# Side-chain swaps in a nanobody against D-alanine--poly(phosphoribitol) ligase subunit 2

The target is bacterial D-alanine--poly(phosphoribitol) ligase subunit 2.

Target sequence: MTQLDRTYSQISEFVSRAFPLAKQREIGPDDSLFDNGIIDSMGTLEVIQFLEDEFGIEVSDEEMVDDHFESINRIARLVNSKLPDGLRDGQ

Starting nanobody, numbered sequentially along the chain: QVQLQESGGGLVQAGGSLRLSCAASGSVSSITVMGWYRQAPGKLRELVAAITRRGITGYADSVKGRFTISRDNAKNTVYLQMNSLKAEDTAVYYCNAIDWRGGDRADYWGQGTQVTVSS

Predicted starting complex, target first:
Amino acid sequence: MTQLDRTYSQISEFVSRAFPLAKQREIGPDDSLFDNGIIDSMGTLEVIQFLEDEFGIEVSDEEMVDDHFESINRIARLVNSKLPDGLRDGQ
Amino acid sequence: QVQLQESGGGLVQAGGSLRLSCAASGSVSSITVMGWYRQAPGKLRELVAAITRRGITGYADSVKGRFTISRDNAKNTVYLQMNSLKAEDTAVYYCNAIDWRGGDRADYWGQGTQVTVSS
Repeated sequence: MTQLDRTYSQISEFVSRAFPLAKQREIGPDDSLFDNGIIDSMGTLEVIQFLEDEFGIEVSDEEMVDDHFESINRIARLVNSKLPDGLRDGQ
Repeated sequence: QVQLQESGGGLVQAGGSLRLSCAASGSVSSITVMGWYRQAPGKLRELVAAITRRGITGYADSVKGRFTISRDNAKNTVYLQMNSLKAEDTAVYYCNAIDWRGGDRADYWGQGTQVTVSS
């Protein structure tokens, strides 16, 4: 299981717990969270707070755009871009 | 458990200003996001503004540039400064807090405070 796959799974689980409509509508990895009414501006802030707490990252003002939060896959890719590329021994 | 108490509502003329406050008490250490919703008669409750623990803010388009949300973590209080008020801002304003301790989401709501904007 890749780091991106682990990141996706954590975010997917959070989204399903935070926004019950996502589970009810069986939201897939690339389905729009906004167009499907899953999250709004409040929901985006909840996602950001979760990402910073869970992954120890800081989401910058420039990264707070709808493109990054459009789908679970896009959120996972944003997070993964801010983590080490895999785990590297002997750093 | 979290209790929320709104204050600062009232009657104001169009173009005027009001400042709403919402004080949180109880088990407040795990509150992540606080915000304001409003509901006008015959309409659905809508988001007005929200703020994260570290101060990231979001606003409804209808209030951008006129309303400012802020948070005093030491007092567990969130504020909504409402400027350039319009008749369309007339509503009951509700404070909301989200608690995510232990992976379980809990929503808390205040009882609401009336804001009435007269022409």

All structures and binding outcomes described here come from computational prediction, and none has been measured.

1. The swap D104N, in the binder's CDR3, leaves predicted binding essentially unchanged. D104 forms a salt bridge with target R17, whereas asparagine, similar in size but uncharged, holds no lasting contact with the target. The ion pair therefore seems to contribute little, as is common where water competes for both charges. The starting design remains the incumbent.

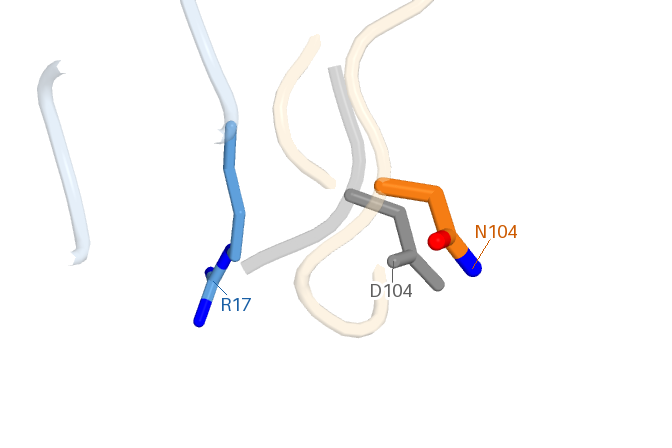
The D104N swap beside target R17, with the old side chain in gray, the new one in orange and target residues in blue. Throughout, dashed lines are the polar contacts of just the one model drawn; the text counts only contacts that most of the models share.

2. T52S, in CDR2, is predicted to weaken binding. The binder's T52 rests against L45 on a target helix, and with serine the model cannot place the nanobody reliably. Serine retains the hydroxyl but lacks the methyl group, which suggests that the small, branched shape of threonine matters next to this leucine. T52 is kept.

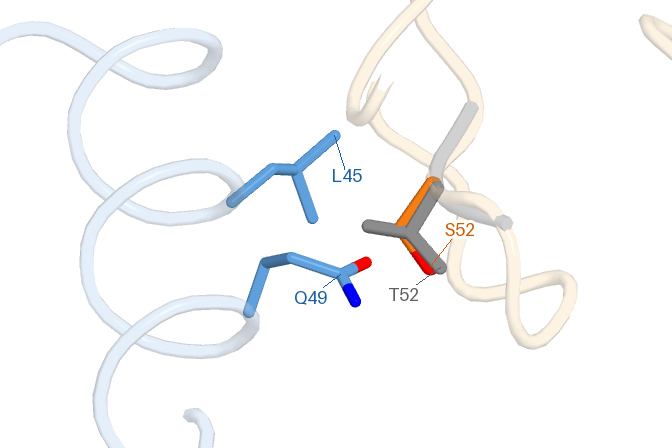
The T52S swap with target L45 and Q49.

3. With W100L in CDR3, the modelled interaction is about as strong as the incumbent's. The tryptophan lies against target F14, R17 and A18. Leucine keeps F14, gives up R17 and A18, and reaches E46 instead. A large aromatic ring appears dispensable here, but a smaller hydrocarbon offers no evident advantage, and the swap is not adopted.

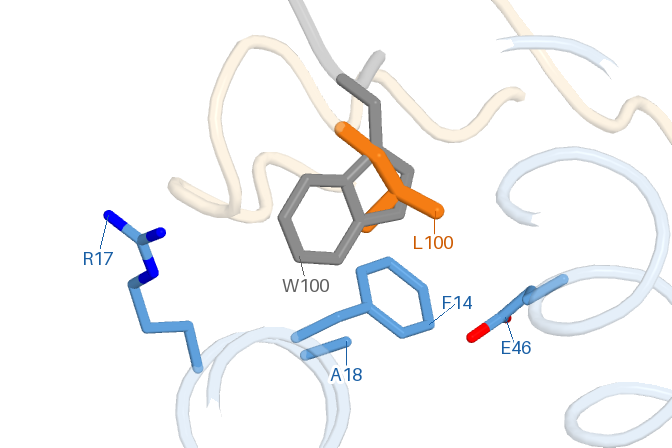
The W100L swap with target F14, R17, A18 and E46.

4. The CDR2 mutant R54K is predicted to destabilize the complex. R54 lies along target E52 and E58, forms salt bridges with them, and donates a hydrogen bond to the backbone of target V59. The lysine mutant has no dependable docked structure. Positive charge alone evidently does not reproduce this arrangement, perhaps because an amine cannot span the same partners as a broad guanidinium group. The incumbent stands.

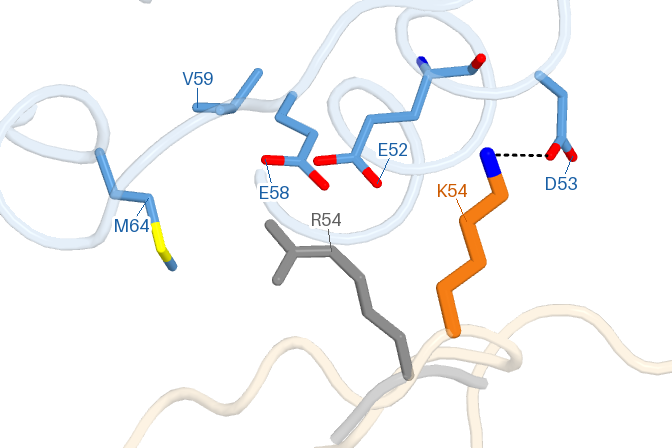
The R54K swap with target E52, D53, E58, V59 and M64.

5. Combining V33L in CDR1 with T52Y and G58F in CDR2 makes the modelled interaction weaker. In the incumbent, V33 contacts target M42, T52 contacts target L45, and G58 only grazes that leucine. Each replacement adds bulk around the same hydrophobic patch, and the mutant's position on the target becomes uncertain. Crowding is a plausible cause, although no single swap can be blamed. None is retained.

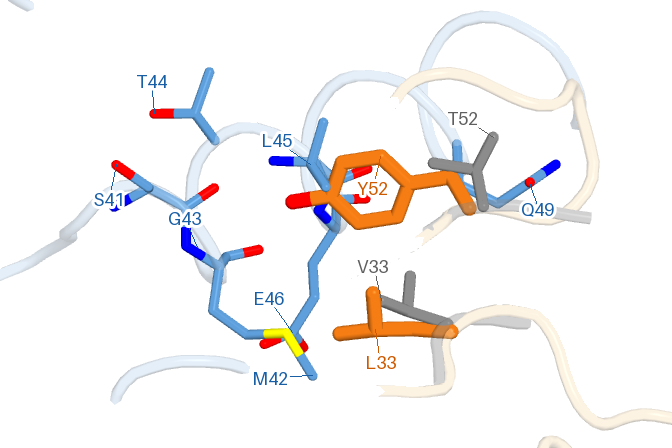
T52Y and V33L, with the mutant overlaid on the earlier design's pose, beside target S41, M42, G43, T44, L45, E46 and Q49.

6. R54Q and G58P in CDR2, together with G103A in CDR3, are predicted to weaken binding. Glutamine lacks the charge with which R54 pairs with target E52 and E58. Proline restricts the backbone where G58 skims target L45, and alanine replaces a glycine whose backbone hydrogen-bonds to target R17. No reliable binding geometry emerges, so lost charge cannot be separated from lost flexibility. The starting design continues as the incumbent.

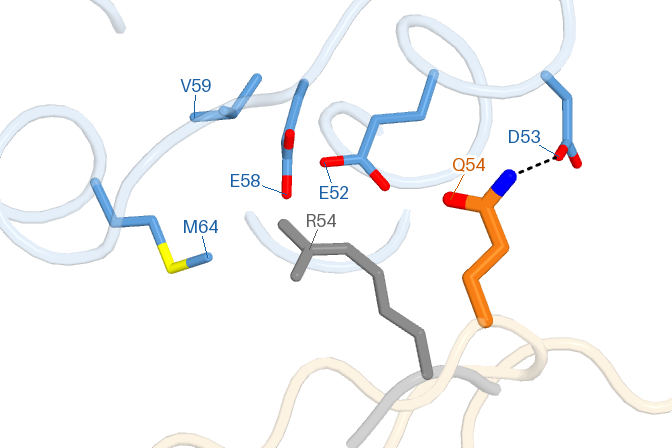
The R54Q swap with target E52, D53, E58, V59 and M64.

7. The complex is predicted to be destabilized by I51W, in CDR2. The binder's I51 makes only a glancing contact with target L45, and the tryptophan mutant cannot be docked with confidence. So marginal a contact does not explain the result. This position usually faces into the nanobody's own fold, where an indole might distort the loop. Isoleucine stays.

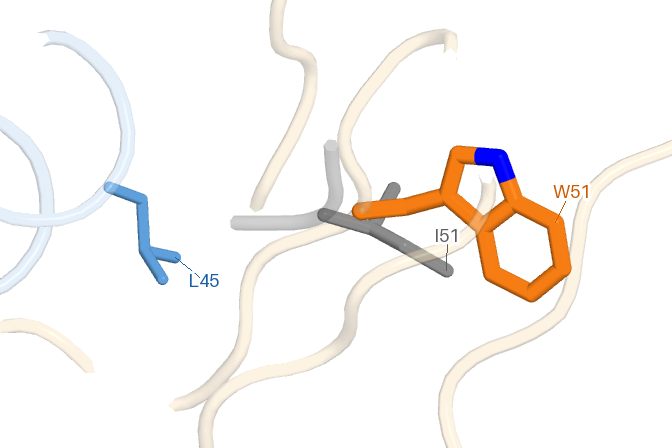
The I51W swap with target L45.

8. W100H, in CDR3, is predicted to strengthen binding greatly. Histidine trades the tryptophan's contacts with target R17 and A18 for one with E46, keeps F14, and forms a hydrogen bond to E46. Leucine touched the same residues without benefit, so the polar ring and its hydrogen bond are the likely difference. The surrounding interface also tightens: binder V33 reaches target L45, the backbone of binder G102 bonds to target R17, and binder R105 settles against target E46. This mutant becomes the incumbent.

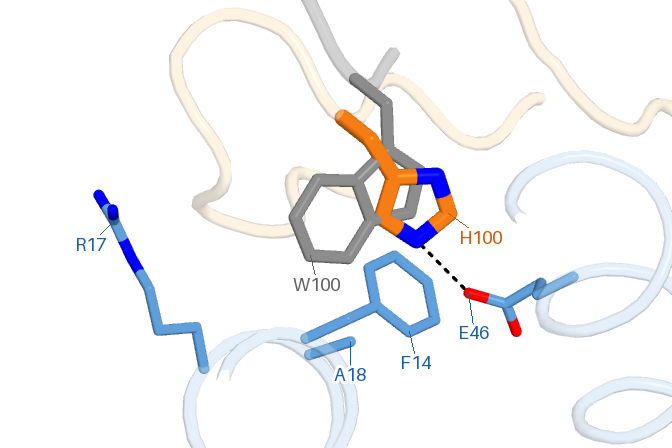
The W100H swap with target F14, R17, A18 and E46.

9. The modelled interaction gets stronger with R54G, in CDR2. Removing the side chain sacrifices the salt bridges to target E52 and E58 and the hydrogen bond to V59, while the glycine backbone now bonds to target Q49. In addition, binder T52 meets Q49 and binder I56 meets target I48. Glycine may let the loop sit closer to the helix, repaying the lost ion pairs in a way that lysine, long and without arginine's geometry, could not in the earlier background. G54 joins H100 in the incumbent.

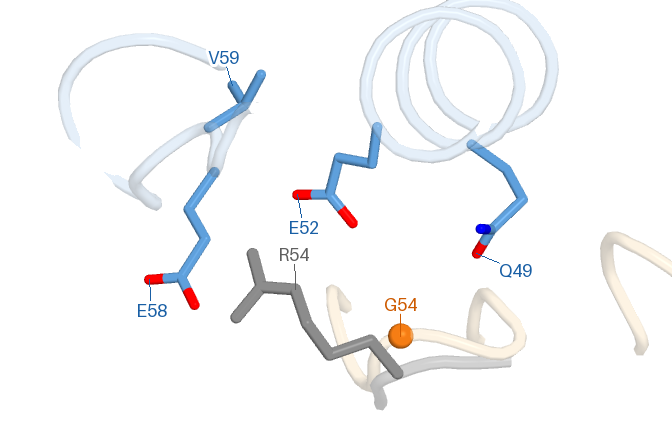
The R54G swap with target Q49, E52, E58 and V59.

10. G58V in CDR2, with I98M and D107S in CDR3, is predicted to stabilize the complex. Where glycine merely brushed target L45, valine rests on S41, L45 and M64. M98 contacts target M42 and E46, as I98 did, and neither residue at binder position 107 engages the target consistently. Binder I56 gains contacts with target L45 and S60, while binder T52 and G54 release Q49 and binder R105 no longer packs against E46. The added hydrophobic coverage from V58 is the most visible explanation, but the swaps are made together and their shares are unresolved. All three are carried forward.

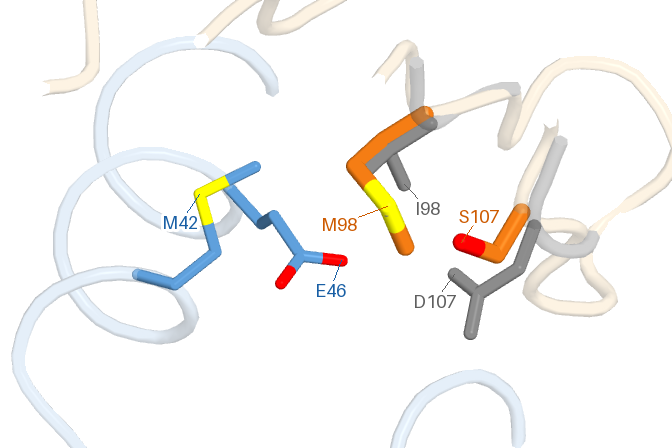
The I98M and D107S swaps with target M42 and E46.

11. V58R, in CDR2, is predicted to weaken binding. Arginine still touches target L45 and M64 but loses S41. Binder I56 also parts from target S60, and the return of the backbone hydrogen bond from binder G54 to target Q49 does not compensate. A compact nonpolar group probably suits this leucine and methionine surface better than a long, charged one. The incumbent keeps V58.

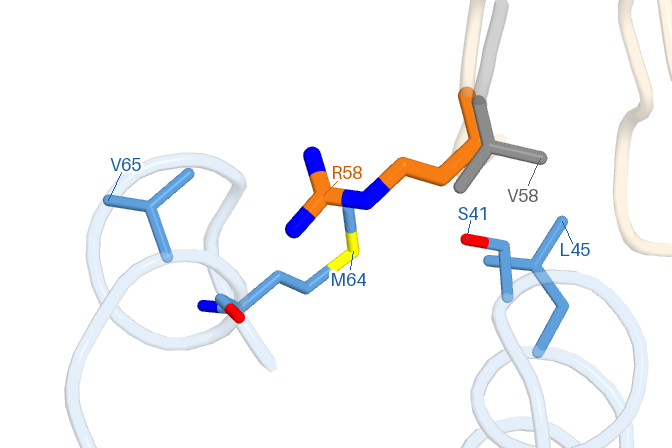
The V58R swap with target S41, L45, M64 and V65.

12. With V33W in CDR1, the modelled interaction becomes much weaker. V33 sits among target M42, L45 and E46, at the middle of the interface, and the tryptophan mutant finds no convincing placement. There is probably no room for an indole between the binder and this helix, a reading consistent with the earlier combination containing V33L. The swap is discarded.

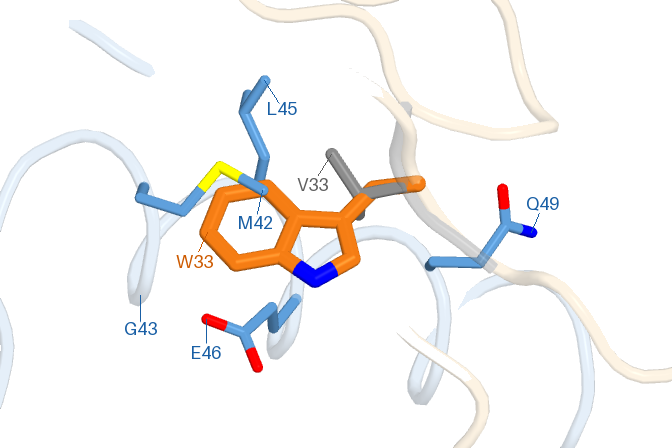
The V33W mutant overlaid on the earlier design's pose, beside target M42, G43, L45, E46 and Q49.

13. I56V, in CDR2, has no clear effect on predicted binding. Valine, shorter by one carbon, preserves the contacts with target L45, I48 and M64 but loses S60. The backbone of neighbouring binder T57 gains a hydrogen bond to target D61. Either branched side chain seems to cover the hydrophobic part of this site adequately, and the incumbent retains I56.

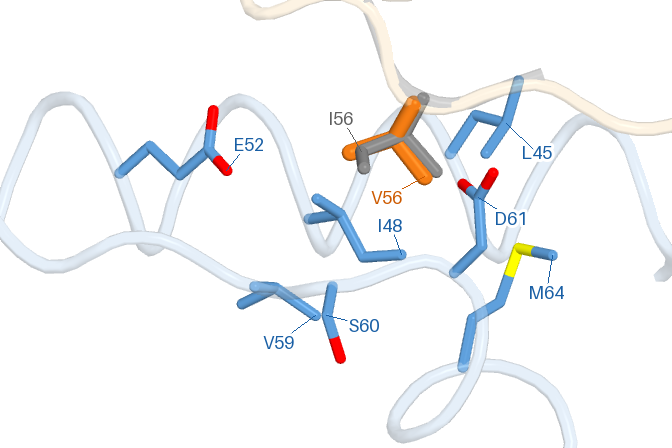
The I56V swap with target L45, I48, E52, V59, S60, D61 and M64.

14. The CDR2 swap T52R is predicted to destabilize the complex severely. Threonine lies directly on target L45, and with arginine the model settles on no trustworthy arrangement. Although target E52 is nearby, a long charged side chain probably cannot be accommodated where the loop runs so close to the helix. The incumbent is unchanged.

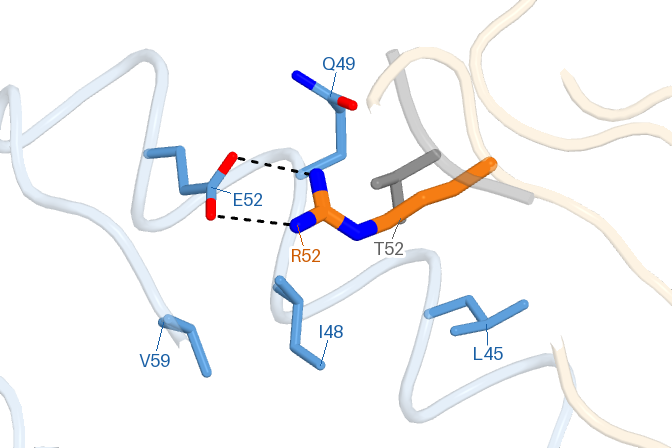
The T52R swap with target L45, I48, Q49, E52 and V59.

15. Binding is predicted to weaken with T52G, in CDR2. The nanobody still docks, but glycine only skims target L45 and Q49, where threonine made firm contact with L45. Together with the serine and arginine mutants, this suggests a space closely matched to threonine, which smaller residues underfill and much larger ones overfill. T52 is retained.

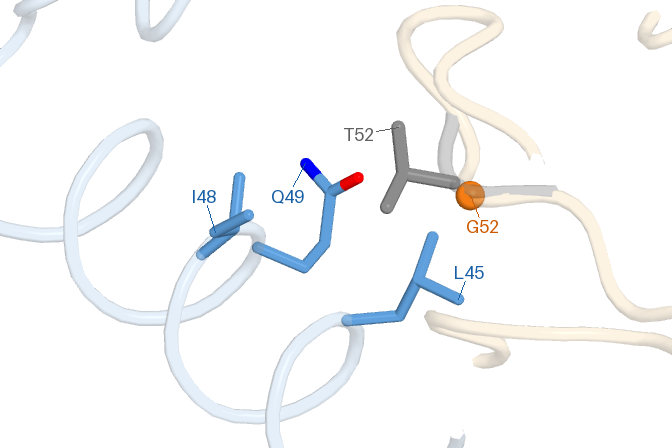
The T52G swap with target L45, I48 and Q49.

16. R53Q and G54A in CDR2, with G103S in CDR3, make the modelled interaction far weaker. Q53 keeps the arginine's packing and backbone hydrogen bond with target Q49 and adds a side-chain hydrogen bond there, but the salt bridge to target D53 disappears. A54 and S103, like the glycines they replace, make only faint contacts, with target E52 and R17 respectively. Binder I56 loses target L45 and S60, and binder V58 loses target S41, suggesting that CDR2 shifts. The lost charge and the reduced backbone freedom could each contribute, and this mutant does not distinguish them. It is not adopted.

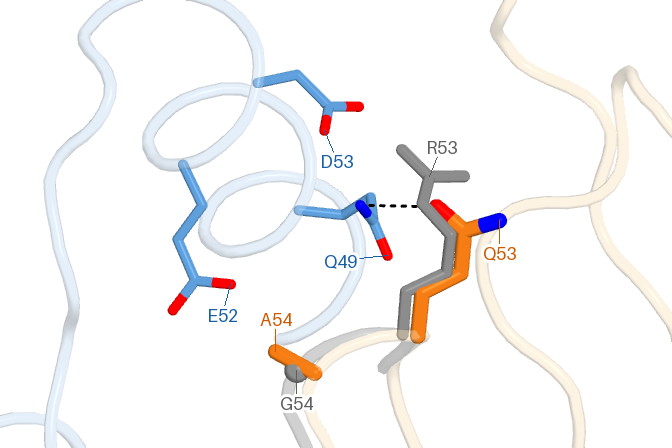
The R53Q and G54A swaps with target Q49, E52 and D53.

The best design overall is the incumbent established by mutant 10, carrying R54G, G58V, I98M, W100H and D107S. It is predicted to bind far more strongly than the starting nanobody, and its interface is modelled with confidence.

Final sequence: QVQLQESGGGLVQAGGSLRLSCAASGSVSSITVMGWYRQAPGKLRELVAAITRGGITVYADSVKGRFTISRDNAKNTVYLQMNSLKAEDTAVYYCNAMDHRGGDRASYWGQGTQVTVSS

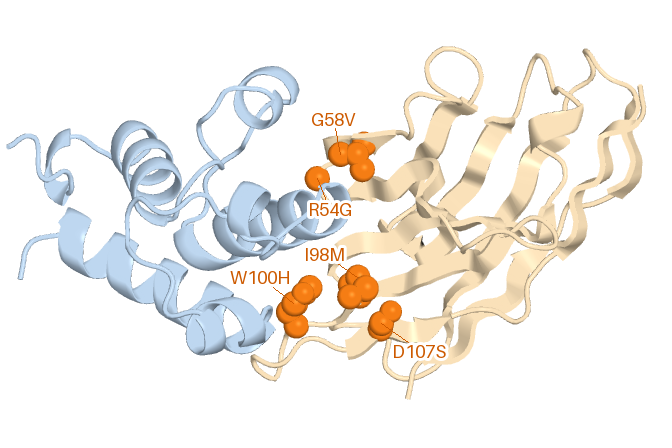
The whole final complex, with the target in pale blue, the binder in pale orange and side chains that differ from the start as orange spheres.

The predictions favor a binder that covers the target's M42, L45, I48 and M64 with modestly sized, mostly nonpolar side chains. Binder positions 33 and 52 appear to be tight fits, best served among the residues tried by valine and threonine. Position 56 accepts isoleucine or valine, and position 58 favors valine over arginine. A50 and M98 complete the cover over target M42, although the methionine's own contribution is untested.

Around this patch, the predictions favor particular polar contacts. The clearest is histidine at binder position 100, which lies against target F14 and hydrogen-bonds to E46. Glycine is preferred at binder position 54, even at the cost of salt bridges. Binder R53, paired with target D53, is prudent to keep, though it is never changed alone. Binder R105 pairs with target E46 but is not varied, and the bridge from binder D104 to target R17 appears expendable in the starting design. The changes to avoid are tryptophan at binder positions 33 or 51, arginine at 52 or 58, lysine in place of R54, and any trimming of T52.